Mutating a minibinder against ribosomal RNA small subunit methyltransferase E

The target was ribosomal RNA small subunit methyltransferase E from Gammaproteobacteria.

Target sequence: MRIPRFYQDQPLRAGSTIELDTAAMRHSIGVLRLKPDDSLILFNGDGRDYSGKLTAISKKQASVYIEASHAVDNESPLQSHLALGIAKGERMDYAIQKAVELGINHLTPLQTERCVVQLDDRREQKRRLHWQGIIRSACEQSGRAVLPKLDPVTAYQTFLETPLAGQHMILDPRSEQDLSDCNRPQPLVLMIGPEGGFSEAERKLAYQHDAIGVRLGPRILRTETAVVAGLTAAQTLWGDLDQAPSQGQND

Starting binder sequence: DDFDDEALSQFYDFYGGTLVYLKDEKGDNSDFDVEEYLEDLDYDDDQIDRMIYYYNLFLELFED

Modelled complex:
Amino acid sequence: MRIPRFYQDQPLRAGSTIELDTAAMRHSIGVLRLKPDDSLILFNGDGRDYSGKLTAISKKQASVYIEASHAVDNESPLQSHLALGIAKGERMDYAIQKAVELGINHLTPLQTERCVVQLDDRREQKRRLHWQGIIRSACEQSGRAVLPKLDPVTAYQTFLETPLAGQHMILDPRSEQDLSDCNRPQPLVLMIGPEGGFSEAERKLAYQHDAIGVRLGPRILRTETAVVAGLTAAQTLWGDLDQAPSQGQND
Amino acid sequence: DDFDDEALSQFYDFYGGTLVYLKDEKGDNSDFDVEEYLEDLDYDDDQIDRMIYYYNLFLELFED
């Protein structure tokens, strides 16, 4: 059985005992039904995993004694930024989850012409909290000890007008280029539209801002599929998917 | 017990972490409307029904 990993927004140190936050307590005790002396791992985004054991539990509290820590060495050498048109519910959740698994460092949710939903400040706040939860859970599951950055929802034109390092690549089915035709970016800024794709005006605006159009094969991909396929291809070409496993500190 | 442990684990891995987290932020369960929250996130009706079913099962683990 895999040792479960839980995000903790608190200082972690070997030799101390901490109280799990409510989400981790309910997950560990309520869902996974861990018992005193069971092993678990904690992380807070500092790039380290902290090995520990449950010491005391109740219905409302769980404490962990931290035995040791180690640096996690599984971040990709490719710095990648996903700018993603906001997709509907479960589709957006899946895309974010898989982007984290595929090593993204930075996510910008884009408000585009073809996004299905209108966002006001309250709905945007709810969405960002929800997406932040997806990111944390995906890090727990994938073994990443560093959290990707999540931007506020950003209007498409504002995103393109903001000077960012790297090469912007926009997914465009009409492009004759694929990722392998491009020079290695550092960082990669990959732009993928919502379910309806980018509009013609949006594609033209991206090209006016020096984005490179790229195609992912000859078939129409759903948004979440395009995220997985695009990041998989990028990580194979320029990241760590084509490399022999280093297994972090192990031989 | 009356819970399907495998289904609860799958729910938590996909949705439950976020729902449990948000329930705690909103305080007492009597004020939080999980159905309304899920509708604001644009899930469809079948998905909402499944998520509410598992959310309620999860809440039973923490009865006071």

All structures and binding outcomes described here were computed by a predictive model rather than measured.

The first mutant combined D5H and V20N in the binder's first helix and was predicted to be highly advantageous. D5 had formed a salt bridge with target R33, whereas histidine lay against that arginine and hydrogen-bonded to it. V20 had merely rested on target R26, while asparagine offered it a hydrogen bond and touched target A23. Binder Y15 also switched its hydrogen bond from target E90 to D93. Neither mutation could be credited alone, and both were carried forward.

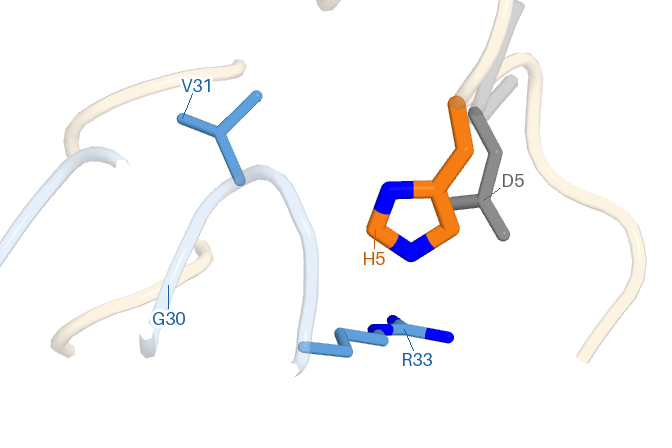
D5H is shown with target G30, V31 and R33, with the old side chain gray, the new one orange and target residues blue. The close-ups each come from a single predicted structure, whose polar contacts are dashed; the text follows the consensus of the predictions, so the two can differ.

D24S, Y37L and Q47K, one in each helix, were together predicted to be severely damaging. Serine gave up the salt bridge to target R26, and leucine scarcely reached target K126, on which the tyrosine had lain. Lysine stayed against target E90 but, despite its complementary charge, formed no salt bridge to replace the glutamine's hydrogen bond.

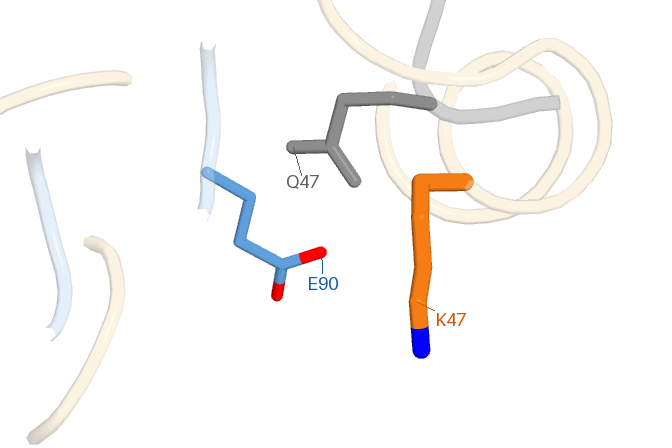
Q47K is shown with target E90.

Pairing the reversion N20V with F58Y in the third helix also proved very damaging in the prediction. Binder N20 had hydrogen-bonded to target R26, and F58 had rested against target R26 and V31. Valine cannot make that bond, and an added hydroxyl may have suited the ring's surroundings poorly, but the mutant could not be placed reliably enough to tell.

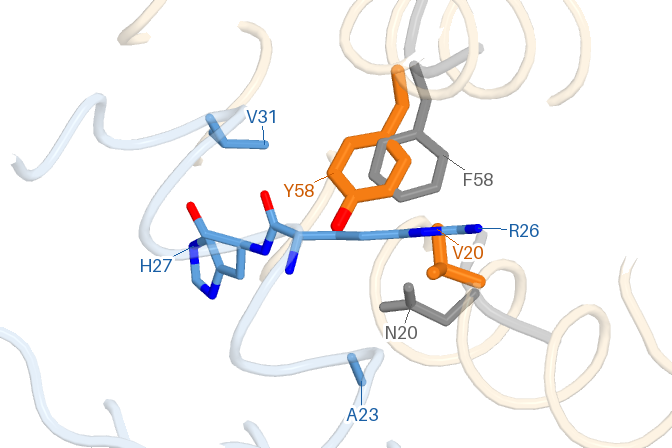
F58Y and N20V are shown with target A23, R26, H27 and V31.

For F14K, N20V and K23L, all in the first helix, the predicted effect was heavily damaging. The ring of F14 had covered target D93 and Q97, while lysine only grazed Q97. Valine lost the hydrogen bond to target R26. Leucine at position 23 removed a positive charge from beside R26 and kept the contact, but any relief of repulsion was evidently outweighed.

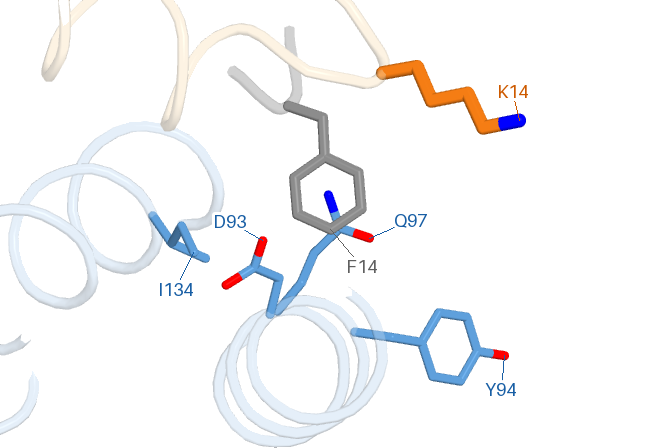
F14K is shown with target D93, Y94, Q97 and I134.

H5W alone was predicted to be tolerated, with no real change. Tryptophan still lay against target R33 but lacked the histidine's hydrogen bond, suggesting that a ring against this arginine could suffice. The best design so far kept histidine.

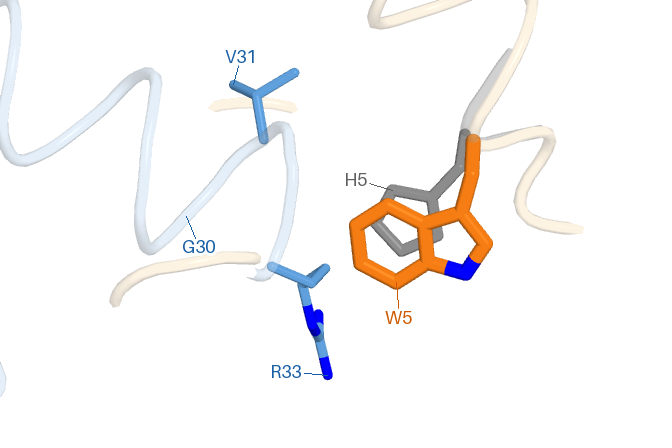
H5W is shown with target G30, V31 and R33.

The mutant carrying L41Q in the second helix and L61W in the third was predicted to be badly damaging, and its placement was uncertain. L41 had touched target H130 and hydrogen-bonded through its backbone to target R127, while L61 had fitted against target G30 and V31. Added polarity at the first site or bulk at the second could have been responsible.

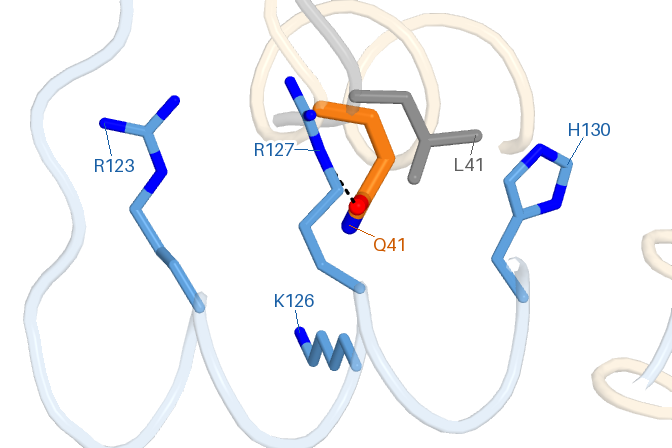
L41Q is shown with target R123, K126, R127 and H130.

Reversing a charge in the third helix with R50E was predicted to be neutral. The arginine had formed a salt bridge with target E90, and glutamate made no lasting contact. That bridge apparently contributed little, as is common for ion pairs exposed to water. The mutation was not retained.

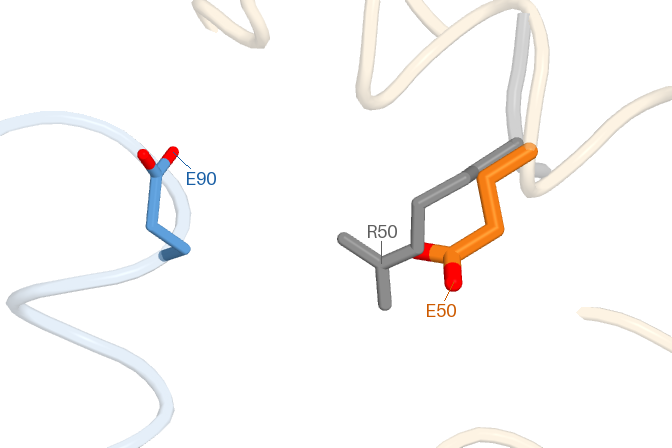
R50E is shown with target E90.

The prediction for D13L, Y37E and Y43K together was severely damaging, with no dependable binding geometry. Binder D13 had hydrogen-bonded to target Q141, and Y37 had lain on target K126. Y43, in the loop after the second helix, had touched target G89 and hydrogen-bonded to D93 and H130. Both aromatic rings were lost at once, so their roles could not be separated.

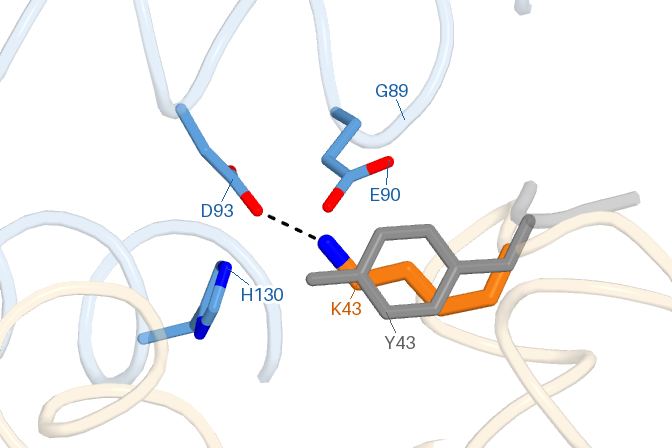
Y43K is shown with target G89, E90, D93 and H130.

G27K, in the first helix, was predicted to be advantageous and joined the best design so far. Neither residue made a persistent contact with the target, so the interface did not explain the gain. Lysine favors a helix more than glycine does and may have steadied the binder.

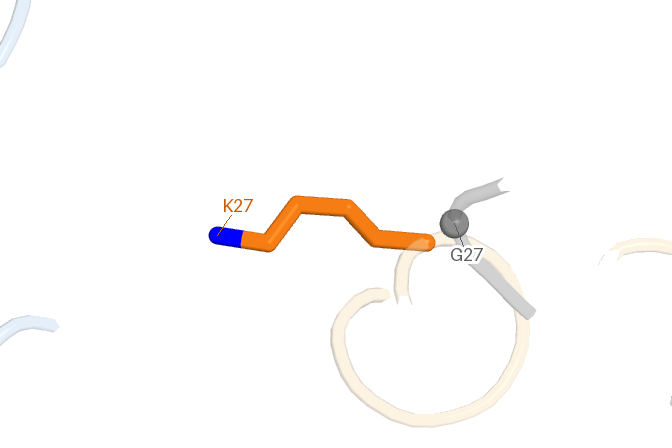
G27K is shown with no target residue close enough to be drawn.

Near the binder's N-terminus, D2E was predicted to be tolerated without benefit and was set aside. Both acids formed a salt bridge with target R33, so the extra length seemed unimportant.

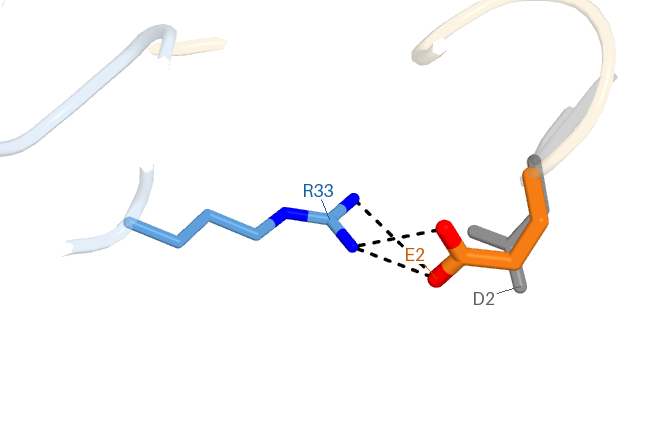
D2E is shown with target R33.

Combining D2E with E6R and K23L was predicted to be strongly damaging. Position 6 had no stable target contact before or after, and leucine again stayed against target R26. However, position 2 lost its bridge to target R33, and binder H5 lost its hold on target V31. Since D2E alone had been harmless, the other mutations were the likelier causes. The new arginine might, for instance, have repelled R33.

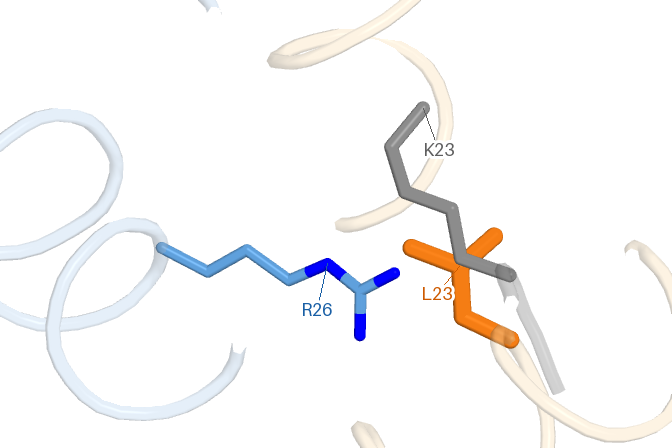
K23L is shown with target R26.

The single loop mutation Y43L was predicted to be profoundly damaging, leaving no trustworthy model of the complex. The tyrosine had rested on target G89 and D93 and hydrogen-bonded to D93 and H130. Leucine has neither ring nor hydroxyl, so hydrophobicity alone appeared insufficient at this polar site, in keeping with the earlier mutant containing Y43K.

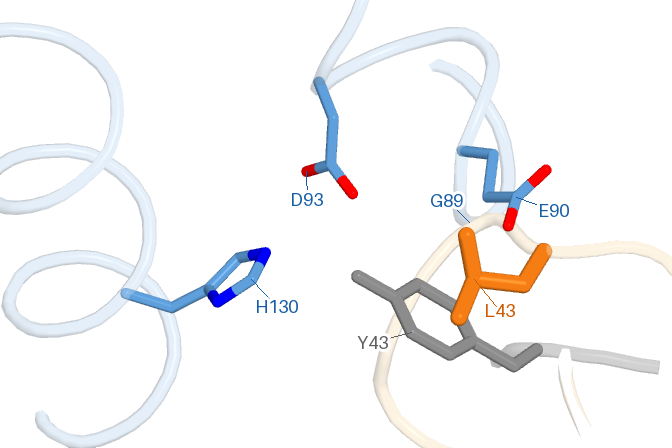
Y43L, laid onto the earlier design's pose, is shown with target G89, E90, D93 and H130.

Together, D2E, S9I and T18M in the first helix were predicted to be advantageous. Glutamate kept the bridge to target R33. Serine had only brushed target V31 and L32, whereas isoleucine settled against V31, and methionine exchanged the threonine's hydrogen bond to target H130 for side-chain packing. The larger nonpolar residues plausibly filled the interface better, though neither was tested alone. All three mutations were carried forward.

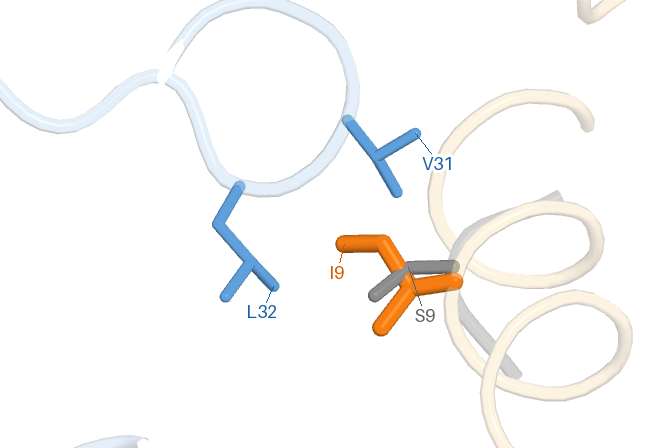
S9I is shown with target V31 and L32.

With D42P in the loop and D64S at the C-terminus, the predicted outcome was damaging. Proline kept contact with target V117 but lost the aspartate's contact with K88 and salt bridge to R127. Serine hardly reached target K59, with which D64 had paired. Removing acids from beside these basic residues probably cost attraction, although proline may also have strained the loop.

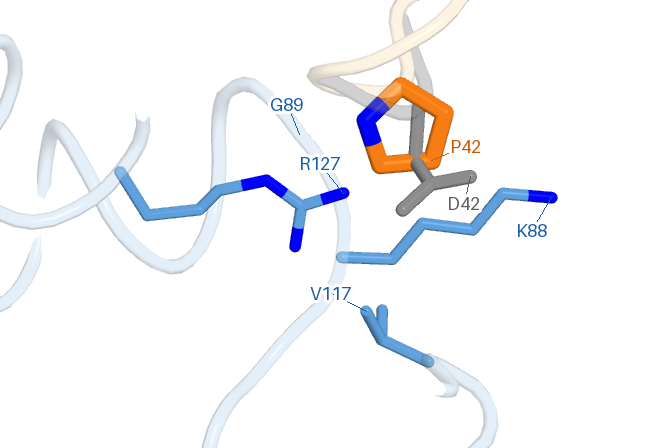
D42P is shown with target K88, G89, V117 and R127.

K23L with Y43L was predicted to be severely damaging, and the binder found no well-defined position. The mutations removed the lysine beside target R26 and the tyrosine bonded to target D93 and H130. Y43L had been enough for such an outcome before, so little could be learned about position 23.

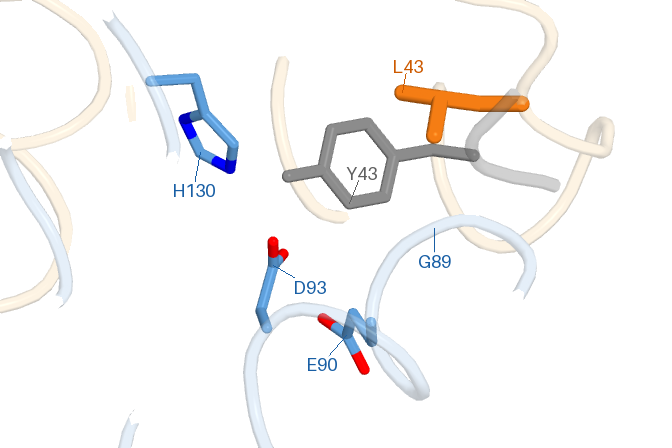
Y43L, laid onto the earlier design's pose, is shown with target G89, E90, D93 and H130.

The first-helix mutations Y15Q, N20S and K23E were jointly predicted to be damaging. Glutamine preserved the hydrogen bond to target D93 but lost the ring's packing against D93, H130 and I134. Serine still hydrogen-bonded to target R26, and glutamate turned a close like charge into a salt bridge with R26. Meanwhile, binder Y12 and D13 lost their hydrogen bonds to target A23 and Q141. The improved charge pairing apparently could not offset these losses.

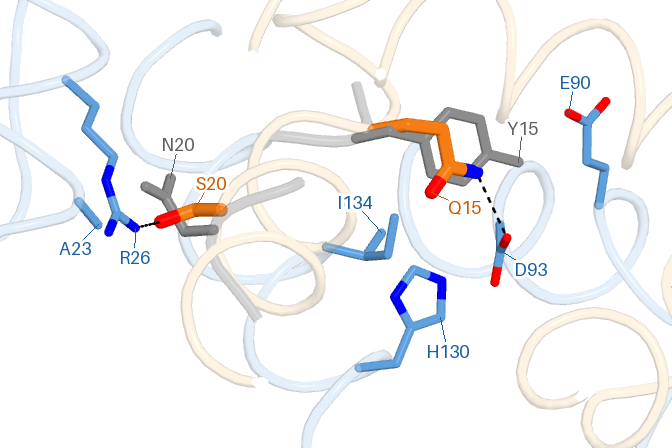
Y15Q and N20S are shown with target A23, R26, E90, D93, H130 and I134.

E2D with D13S, both in the first helix, was predicted to be tolerated, changing little, and was not adopted. Aspartate did not maintain the bridge to target R33, and serine touched target Q141 without the former hydrogen bond. Neither interaction seemed essential.

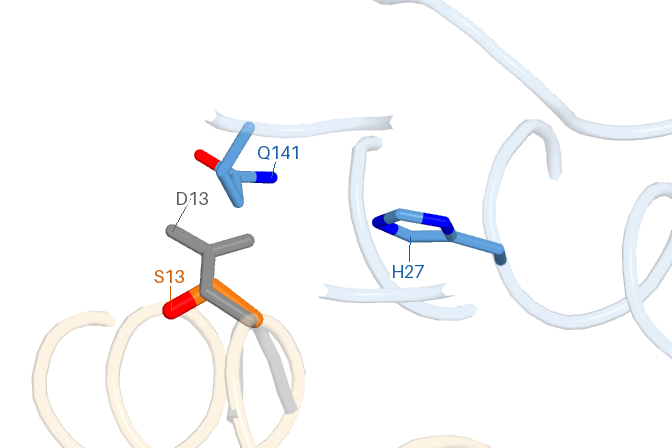
D13S is shown with target H27 and Q141.

The best design overall carried D2E, D5H, S9I, T18M, V20N and G27K. It had a confidently modelled interface and was predicted to bind far better than the starting design.

Final binder sequence: DEFDHEALIQFYDFYGGMLNYLKDEKKDNSDFDVEEYLEDLDYDDDQIDRMIYYYNLFLELFED

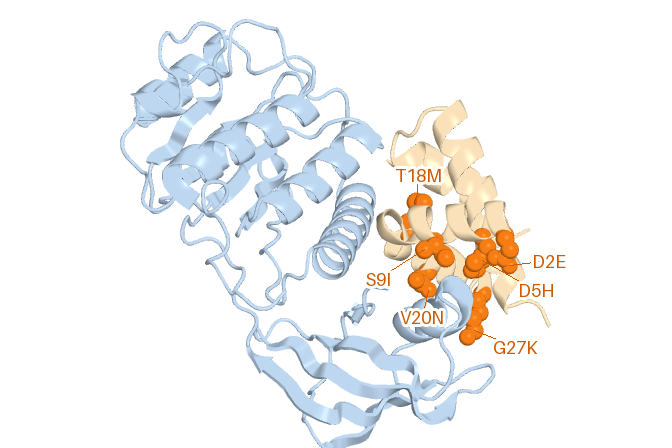
The final complex is shown with the target pale blue, the binder pale orange and side chains that differ from the start as orange spheres.

Against this target, the predictions favored aromatic residues around D93, H130 and I134. The clearest requirement was binder Y43, with its ring and hydrogen bonds. Binder F14 and Y15 covered the same region, with M18 and L41 against target H130, although their support came from combined mutations. Around target G30 and V31, the favored design placed the hydrophobic side chains of binder I9, Y12, F58 and L61. Target R33 accepted either histidine or tryptophan at binder position 5, and the preferred partners of target R26 included the polar N20 and acidic D24. Binder D42 and D64 supplied acids for target R127 and K59, and lysine was preferred to glycine at binder position 27.

The predictions argued against replacing interface rings with smaller or charged side chains, above all at binder position 43. Every mutant that removed binder K23 also fared worse, despite its like charge beside target R26, though always alongside other mutations. Salt bridges alone were a poor guide, since those from binder positions 2 and 50 could be lost at little predicted cost.